Side-chain substitutions in an antibody Fv designed against Mediator subunit 11

The target is Mediator of RNA polymerase II transcription subunit 11 from Eremothecium: MPQPDSVKARLAALDRIDDELCAVLQHAQATIGALAELKRGHAALQPQLEQHVRDYYRTLEHSTVALRNEIRELDAAVGTQLLPVNIGKRAVGQDQEKLSEQLAQMDKYVGSM

The starting Fv, numbered sequentially along each chain, is: VH: EVQLQQSGAELVKPGASVKLSCTASGFLIKFEDMHWVKQRPEKGLEWIGRIFVAMDNIKYDPKFQDKATITADTSSNTAYLQLSSLTSEDTAVYYCAGEKYYGLAYWGQGTTLTVSS VL: DIQMTQSPASLSASVGETVTITCRASGNIDDYVAWYQQKQGKSPQLLVYNSDDLEDGVPSRFSGSGSGTQYSLKINSLQPEDFGSYYCQHTGPSPQTFGGGTKLEIK

A model of the two together, with the target as the first chain:
């Protein structure tokens, strides 16, 4: 079944996104911590502050893009599996006939499970 | 200047445990990921794990999950690697490293561990 | 878990030549790649991070490239001090595995 391999790949991708989101929070904590030390006069922390600010934005951007891609993959899979296709806008009077065909197709899929 | 100073060479017997240390100067480990890396003689680098010190968030390579324990002490600015149930396969040089920009930019000098009867 | 396959395992080249070392990840790693040089008896040194960003102080004859699952380190116009071992590393979500290494020797 192609779905078990596809699901495994999507779950692995979601696990990676989760780890990246945790890293975003770690960079935020380090940014706030380094800023507090700079306010106390520990100027040697400036490079650490700058590093975590940069990594915060990079990691946030990457994880957001990755999550949007996973939503896109989920949307494509739902459209392929549940609504097989292309409900045309051709003629209004024919919409009921198309719906009946798709319902019959769904009954067939459920029956074959 | 950032420096990582590691503890000295260790000679230990099989079955024992050892705790290696890595003391940083020039930056605070509290806000960083500190990593440990193993290198057996004439072999490549093996990632053991890392700790994000402020949150005590620790990750290990599964191969080291039951062998290694990574800890840190922010008051002494020191990271630790404890290795248990030592065997000859644990004979190696162990490096600590500090992360910058998702790369290991700062490296200690390495600690040689020899496990021998 | 991501596995990093580095090639070649060893490489012989002359001073002045250009060499390329490659690293293939078992899945997409989105430029979370670092490259290291290790001279015999020394600690590793970071050369490249984020796939193609050069660490400060590293000569410009080193460059990184790649995307997705394929990454490369290129060394233009080899110098005598460039001989040693090179490693790639996956630096994204754990485990942050190293490639097997490439030993670069002068011929």
């Amino acid at each position: 079944m192609p779905q078990p391999d596809s699901v495994k790949a999507r779950l692995a991708a979601l696990d990676r996104i989760d780890d990246e989101l945790c890293a975003v929070l770690q960079h935020a904590q380090a940014t706030i911590g380094a800023l507090a030390e700079l306010k106390r006069g520990h100027a040697a922390l400036q490079p650490q502050l700058e590093q975590h600010v940069r990594d915060y934005y990079r990691t946030l951007e990457h994880s957001t893009v990755a999550l949007r891609n996973e939503i896109r993959e989920l949307d494509a899979a739902v459209g392929t599996q549940l609504l097989p296709v292309n409900i045309g806008k051709r003629a209004v009077g024919q919409d009921q006939e198309k719906l009946s065909e798709q319902l019959a197709q769904m009954d067939k899929y459920v029956g074959s499970m | 200047e950032v420096q990582l100073q590691q503890s000295g060479a260790e000679l230990v017997k099989p079955g024992a445990s050892v705790k290696l240390s890595c003391t940083a100067s020039g930056f605070l480990i509290k806000f960083e990921d500190m990593h440990w890396v193993k290198q057996r003689p004439e072999k490549g680098l093996e990632w053991i794990g890392r700790i994000f010190v402020a949150m005590d968030n620790i990750k290990y390579d599964p191969k080291f999950q039951d062998k290694a324990t990574i800890t840190a002490d922010t008051s002494s600015n020191t990271a630790y690697l404890q290795l248990s149930s030592l065997t000859s396969e644990d004979t190696a040089v162990y490096y600590c490293a500090g992360e910058k920009y998702y790369g290991l930019a700062y490296w200690g000098q390495g600690t040689t561990l020899t496990v021998s009867s | 878990d991501i596995q990093m396959t580095q090639s070649p395992a060893s490489l012989s080249a002359s001073v002045g030549e250009t060499v390329t070392i490659t690293c293939r990840a078992s899945g997409n790693i989105d430029d979370y790649v670092a490259w290291y040089q290790q001279k015999q008896g020394k600690s590793p040194q970071l050369l490249v991070y984020n796939s193609d960003d050069l660490e400060d102080g590293v000569p410009s004859r080193f460059s990184g490239s790649g995307s997705g699952t394929q990454y490369s380190l290129k060394i233009n116009s080899l110098q005598p001090e460039d001989f040693g071992s090179y490693y790639c590393q996956h630096t994204g979500p754990s485990p942050q595995t190293f490639g097997g290494g490439t030993k670069l020797e002068i011929k």

All structures and all effects of substitutions described here come from computational prediction, not from measurement.

The first variant, heavy Y101F + Y102F, is predicted to be very harmful. In the parent sequence, heavy Tyr101 rests against target Gln51 and Arg54, while its CDR-H3 neighbor Tyr102 lies on target Asp55 and hydrogen bonds to His27 and Thr59. The variant has no reliably modelled pose. Phenylalanine keeps each ring but lacks the hydroxyl, so the loss of the Tyr102 hydrogen bonds is a plausible cause, although the two substitutions cannot be separated.

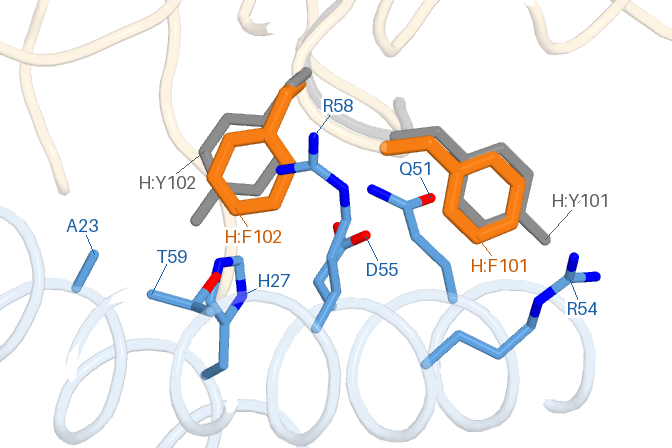
Heavy Y101F + Y102F near target His27, Gln51, Arg54, Asp55 and Thr59, with old side chains gray, new ones orange and target residues blue. Dashes in these pictures mark polar contacts in a single prediction; the text goes by what most predictions agree on, which may be fewer bonds.

With heavy F31S, predicted binding is greatly reduced. Heavy Phe31, in CDR-H1, covers target Ala30, Gly33, Glu37 and Leu45, and its backbone hydrogen bonds to target His52. Alanine and glycine leave room for a ring to lie close against a helix. Serine is probably too small and polar to cover this patch, and the complex becomes uncertain.

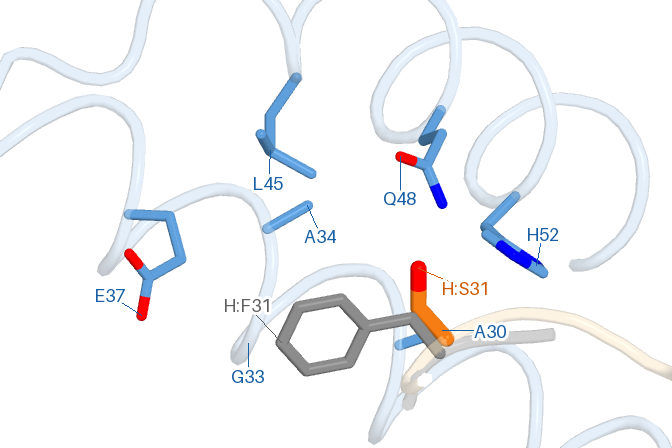
Heavy F31S, laid onto the parent's pose, near target Ala30, Gly33, Glu37 and Leu45.

Heavy F31W + Y101N is expected to hurt, and it too yields no dependable pose. Tryptophan may be too bulky for the patch that heavy Phe31 occupies, or asparagine too short to replace the ring against target Gln51 and Arg54.

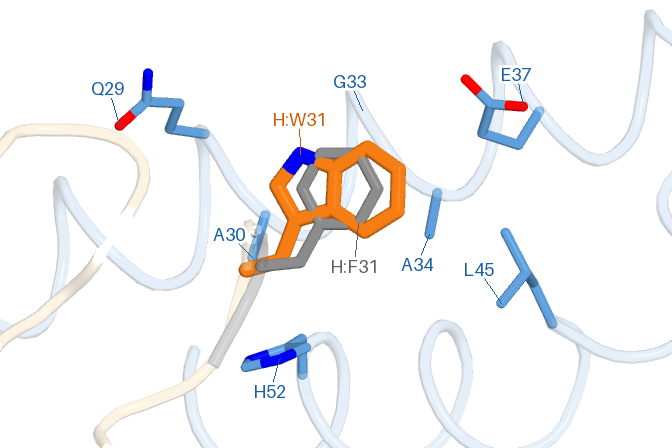
Heavy F31W near target Ala30, Gly33, Glu37 and Leu45.

Heavy Y102D greatly reduces predicted binding and leaves the placement of the Fv unresolved. Aspartate is unlikely to reach target His27 and Thr59 as tyrosine does, and it would bring a negative charge toward target Asp55.

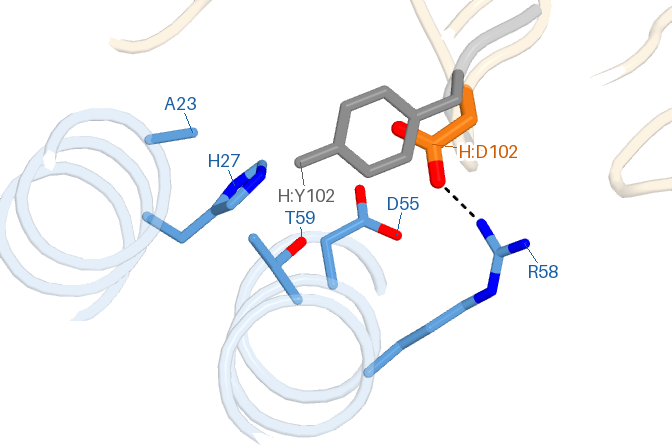
Heavy Y102D near target His27, Asp55 and Thr59.

Heavy A54L, in CDR-H2, is predicted to be helpful. Alanine only grazes target Gln29, whereas leucine packs against it, presumably burying more of the glutamine's methylene groups. Other contacts adjust: heavy Phe31 trades target Leu45 for Ala34, heavy Met55 leaves target Gln26, and heavy Tyr101 moves from target Gln51 toward Asp55 and Arg58. This variant becomes the parent sequence.

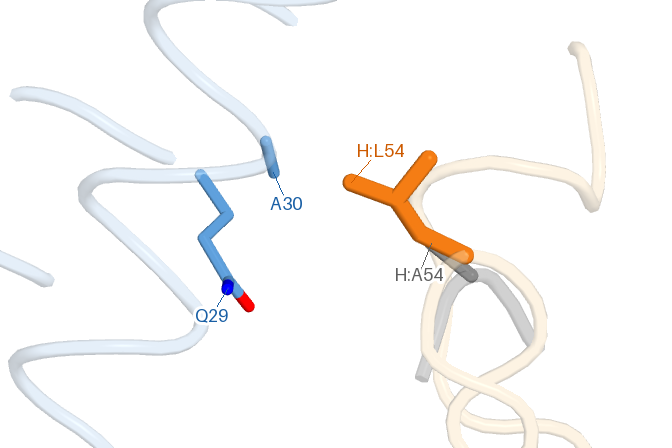
Heavy A54L beside target Gln29 and Ala30.

Heavy Y101K is expected to hurt badly. Lysine might seem a good partner for target Asp55, but the tyrosine it replaces also lies against target Arg58. A flexible cation would lose the flat packing surface and could be repelled by the arginine, though the modelled pose is too uncertain to show this.

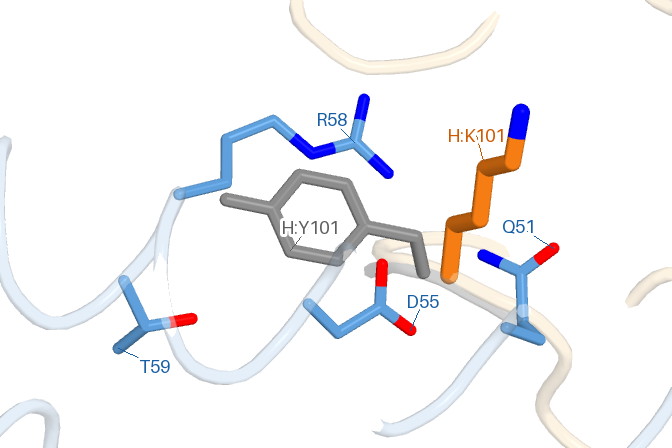
Heavy Y101K, laid onto the parent's pose, near target Asp55 and Arg58.

Predicted binding is also reduced by heavy Y101W. The indole packs on target Gln51, Arg54 and Asp55 but gives up Arg58, and the whole pose shifts, with light Asp30 moving from target Arg16 to His62. An aromatic ring alone is apparently insufficient, and the larger one may fit only by displacing the Fv.

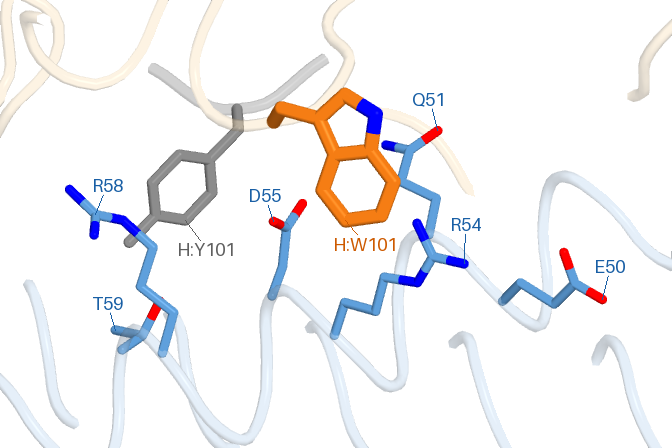
Heavy Y101W near target Gln51, Arg54, Asp55 and Arg58.

Heavy F27L, in CDR-H1, is predicted to be harmful. Leucine still touches target Gln48, as phenylalanine does, but heavy Phe31 loses target Ala34 and heavy Tyr101 slips back toward target Gln51 and Arg54. The ring may help to shape its loop as well as to contact the target.

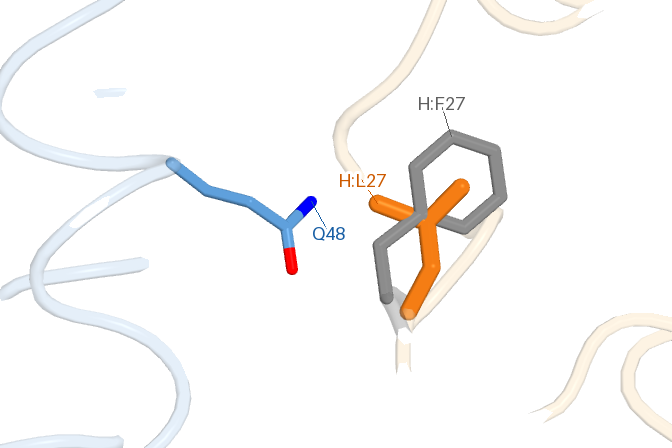
Heavy F27L beside target Gln48.

In the heavy F52L variant, predicted binding is sharply reduced. Both side chains at this CDR-H2 position pack on target Gln26, and the only contact lost is between light Asp30 and target Arg16. The contacts do not account for so large an effect, though a flat ring may suit the glutamine better than a branched chain.

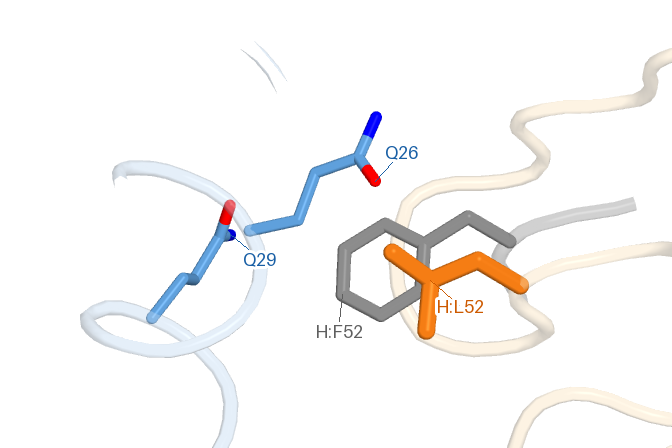
Heavy F52L near target Gln26 and Gln29.

Heavy K100T + light N28L is expected to hurt considerably. In the parent sequence, heavy Lys100 of CDR-H3 lies along target Gln51, and light Asn28 of CDR-L1 makes a backbone hydrogen bond with target Arg16. The variant cannot be placed with confidence, and either the shorter threonine or the nonpolar leucine could be responsible.

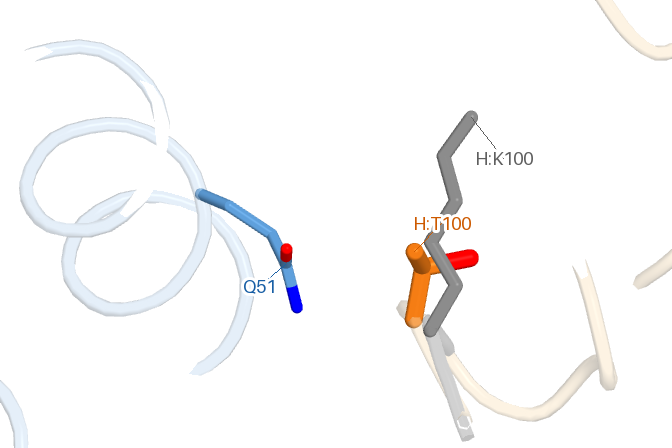
Heavy K100T beside target Gln51.

Heavy M55T improves predicted binding. Methionine packs on target Gln29, while threonine scarcely reaches it, so the contacts do not explain the gain. With heavy Leu54 already covering that glutamine, a long, flexible neighbor in CDR-H2 may be unnecessary. Thr55 joins Leu54 in the parent sequence.

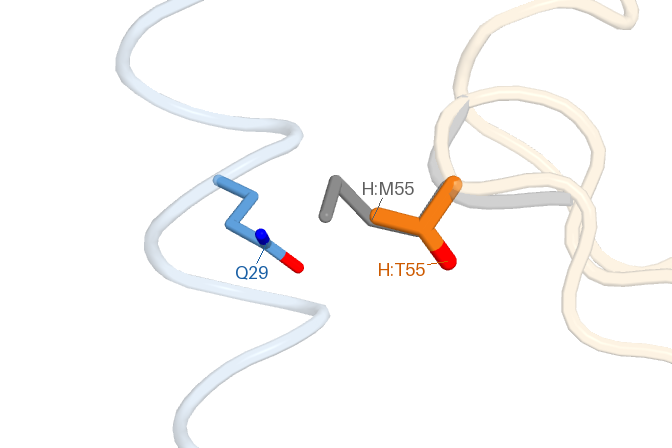
Heavy M55T beside target Gln29.

Heavy D33F + light G92Y is expected to help. In CDR-H1, heavy Phe33 replaces a hydrogen bond to target Gln26 with ring packing. In CDR-L3, where glycine hardly meets target Asp19, light Tyr92 packs on target Asp19 and Ala23 and hydrogen bonds to the Asp19 backbone. Heavy Phe31 also regains target Leu45 and heavy Phe52 reaches target Ala30, although heavy Tyr101 loses its packing on target Asp55 and Arg58. Fuller coverage of the helical surface is a likely reason for the gain, but neither substitution can be credited alone. Both are carried forward.

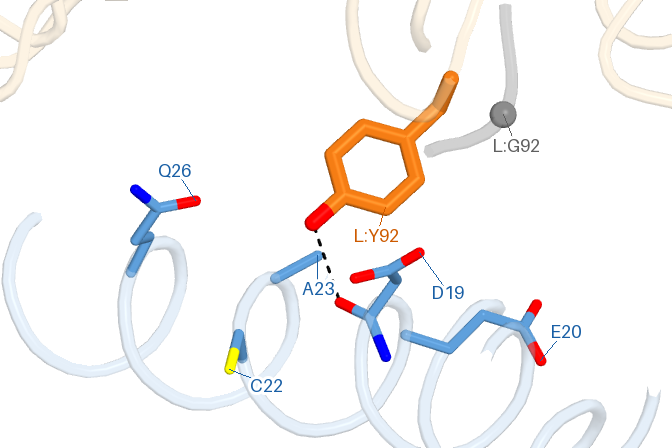
Light G92Y near target Asp19, Glu20 and Ala23.

Light P93S is predicted to be very harmful. Proline packs on target Asp19, whereas serine only brushes target Arg16. The adjacent light Tyr92 loses both its packing and its hydrogen bond at target Asp19, and light Asp30 loses a salt bridge to target Arg16. Proline's rigid backbone probably holds CDR-L3 in a shape that supports these contacts.

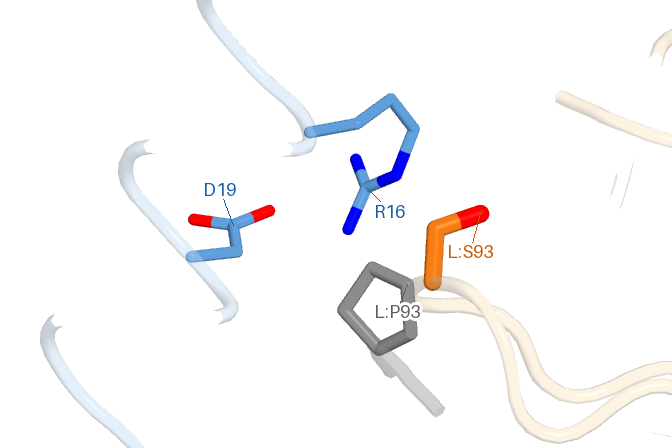
Light P93S near target Arg16 and Asp19.

With heavy K100L, predicted binding falls steeply. Leucine preserves the packing on target Gln51, but heavy Glu99 now lies close to target Asp55, and heavy Phe31 and Glu32 lose packing on target Ala34 and His52, respectively. The lysine's positive charge may be needed to offset the nearby acidic groups.

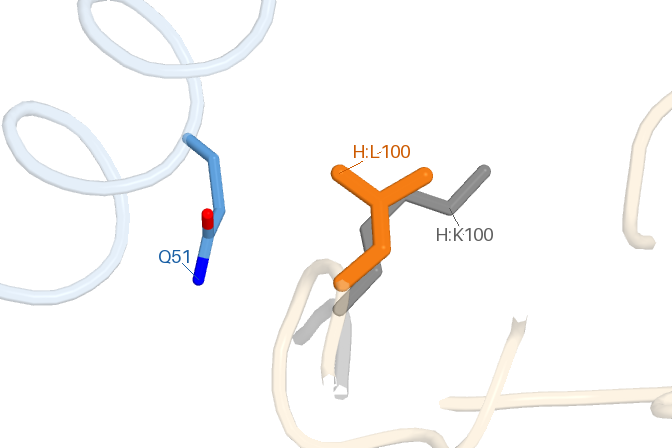
Heavy K100L beside target Gln51.

Heavy F33Y is expected to hurt a great deal. The ring still packs on target Gln26, the added hydroxyl hydrogen bonds to it, and no contact is lost, so the contacts leave the result unexplained. One possibility is that burying the hydroxyl costs more than its hydrogen bond returns.

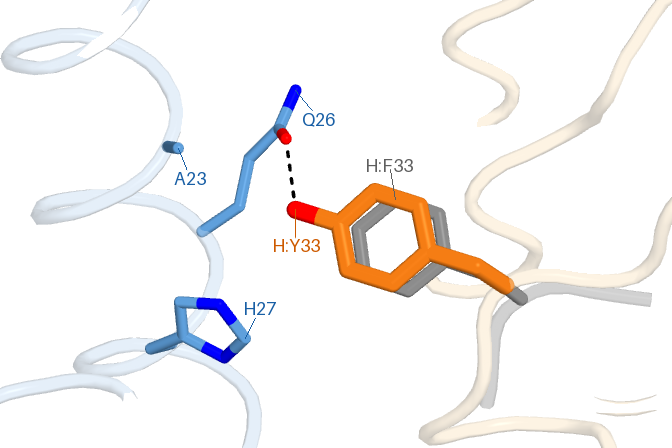
Heavy F33Y near target Ala23, Gln26 and His27.

Light D53E + P93S strongly reduces predicted binding. The longer acid in CDR-L2 switches its salt bridge from target Arg58 to Arg54, while serine again loses the packing on target Asp19 and light Tyr92 loses its hydrogen bond there. Since P93S alone is predicted to be very harmful, the effect of D53E cannot be judged.

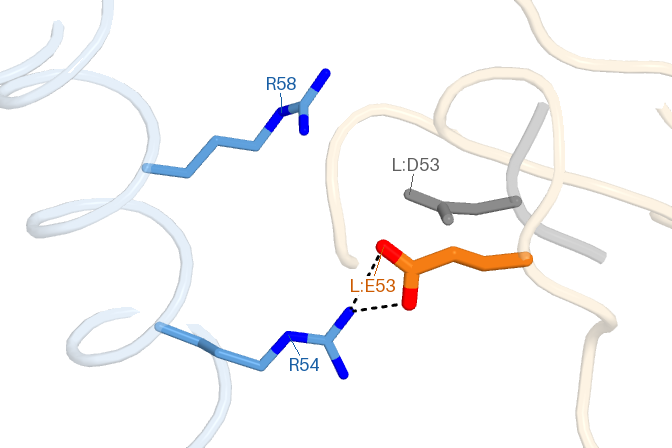
Light D53E near target Arg54 and Arg58.

Light Y49E, a framework substitution, is predicted to be highly harmful. Tyrosine makes only marginal contact with target Arg54, whereas glutamate forms salt bridges with both Arg54 and Arg58. However, heavy Glu99 comes close to target Asp55, heavy Phe31 loses target Ala34 and Leu45, and heavy Glu32 no longer packs on target His52. The new ion pairs seem to come at the expense of a better fit elsewhere.

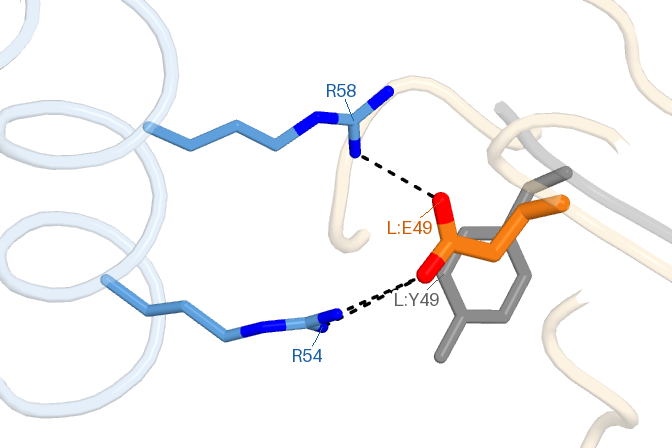
Light Y49E near target Arg54 and Arg58.

The best design overall carries heavy D33F + A54L + M55T and light G92Y. Its interface is modelled with confidence, and its predicted binding is greatly improved over the start: VH: EVQLQQSGAELVKPGASVKLSCTASGFLIKFEFMHWVKQRPEKGLEWIGRIFVLTDNIKYDPKFQDKATITADTSSNTAYLQLSSLTSEDTAVYYCAGEKYYGLAYWGQGTTLTVSS VL: DIQMTQSPASLSASVGETVTITCRASGNIDDYVAWYQQKQGKSPQLLVYNSDDLEDGVPSRFSGSGSGTQYSLKINSLQPEDFGSYYCQHTYPSPQTFGGGTKLEIK

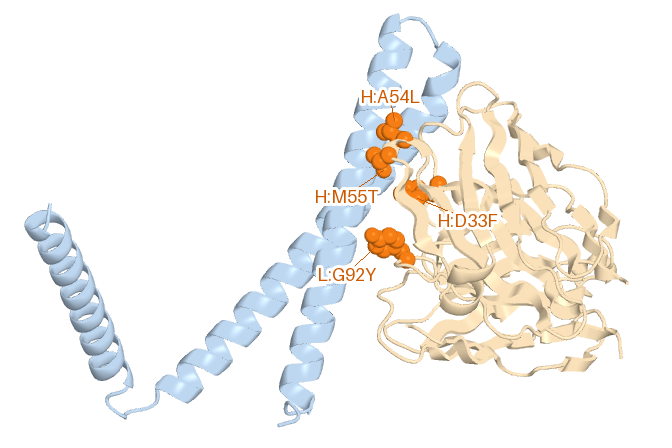
The final complex, with the target pale blue, the Fv pale orange and the side chains that differ from the start as orange spheres.

On this helical target, the predictions favor close packing by side chains of the right size and shape. In the heavy chain, that means phenylalanine at 31 over target Ala30, Gly33 and Ala34, at 27 against target Gln48, and at 33 and 52 against target Gln26. Leucine at heavy 54 covers target Gln29, with a small threonine beside it at 55. In CDR-H3, the predictions favor lysine at 100 against target Gln51, tyrosine at 101 against target Gln51 and Arg54, and tyrosine at 102 to hydrogen bond with target His27 and Thr59.

In the light chain, the favored arrangement places Tyr92, introduced together with heavy Phe33, and a rigid Pro93 against target Asp19. Light Asp30 and Asp53 pair with target Arg16 and Arg58, respectively, though neither is tested alone. The predictions disfavor replacing the contact rings with smaller or charged side chains, enlarging heavy 101, removing the charge at heavy 100 and giving up the proline at light 93. They also disfavor a hydroxyl on the heavy 33 ring and glutamate at light 49, even though each adds an attractive polar contact.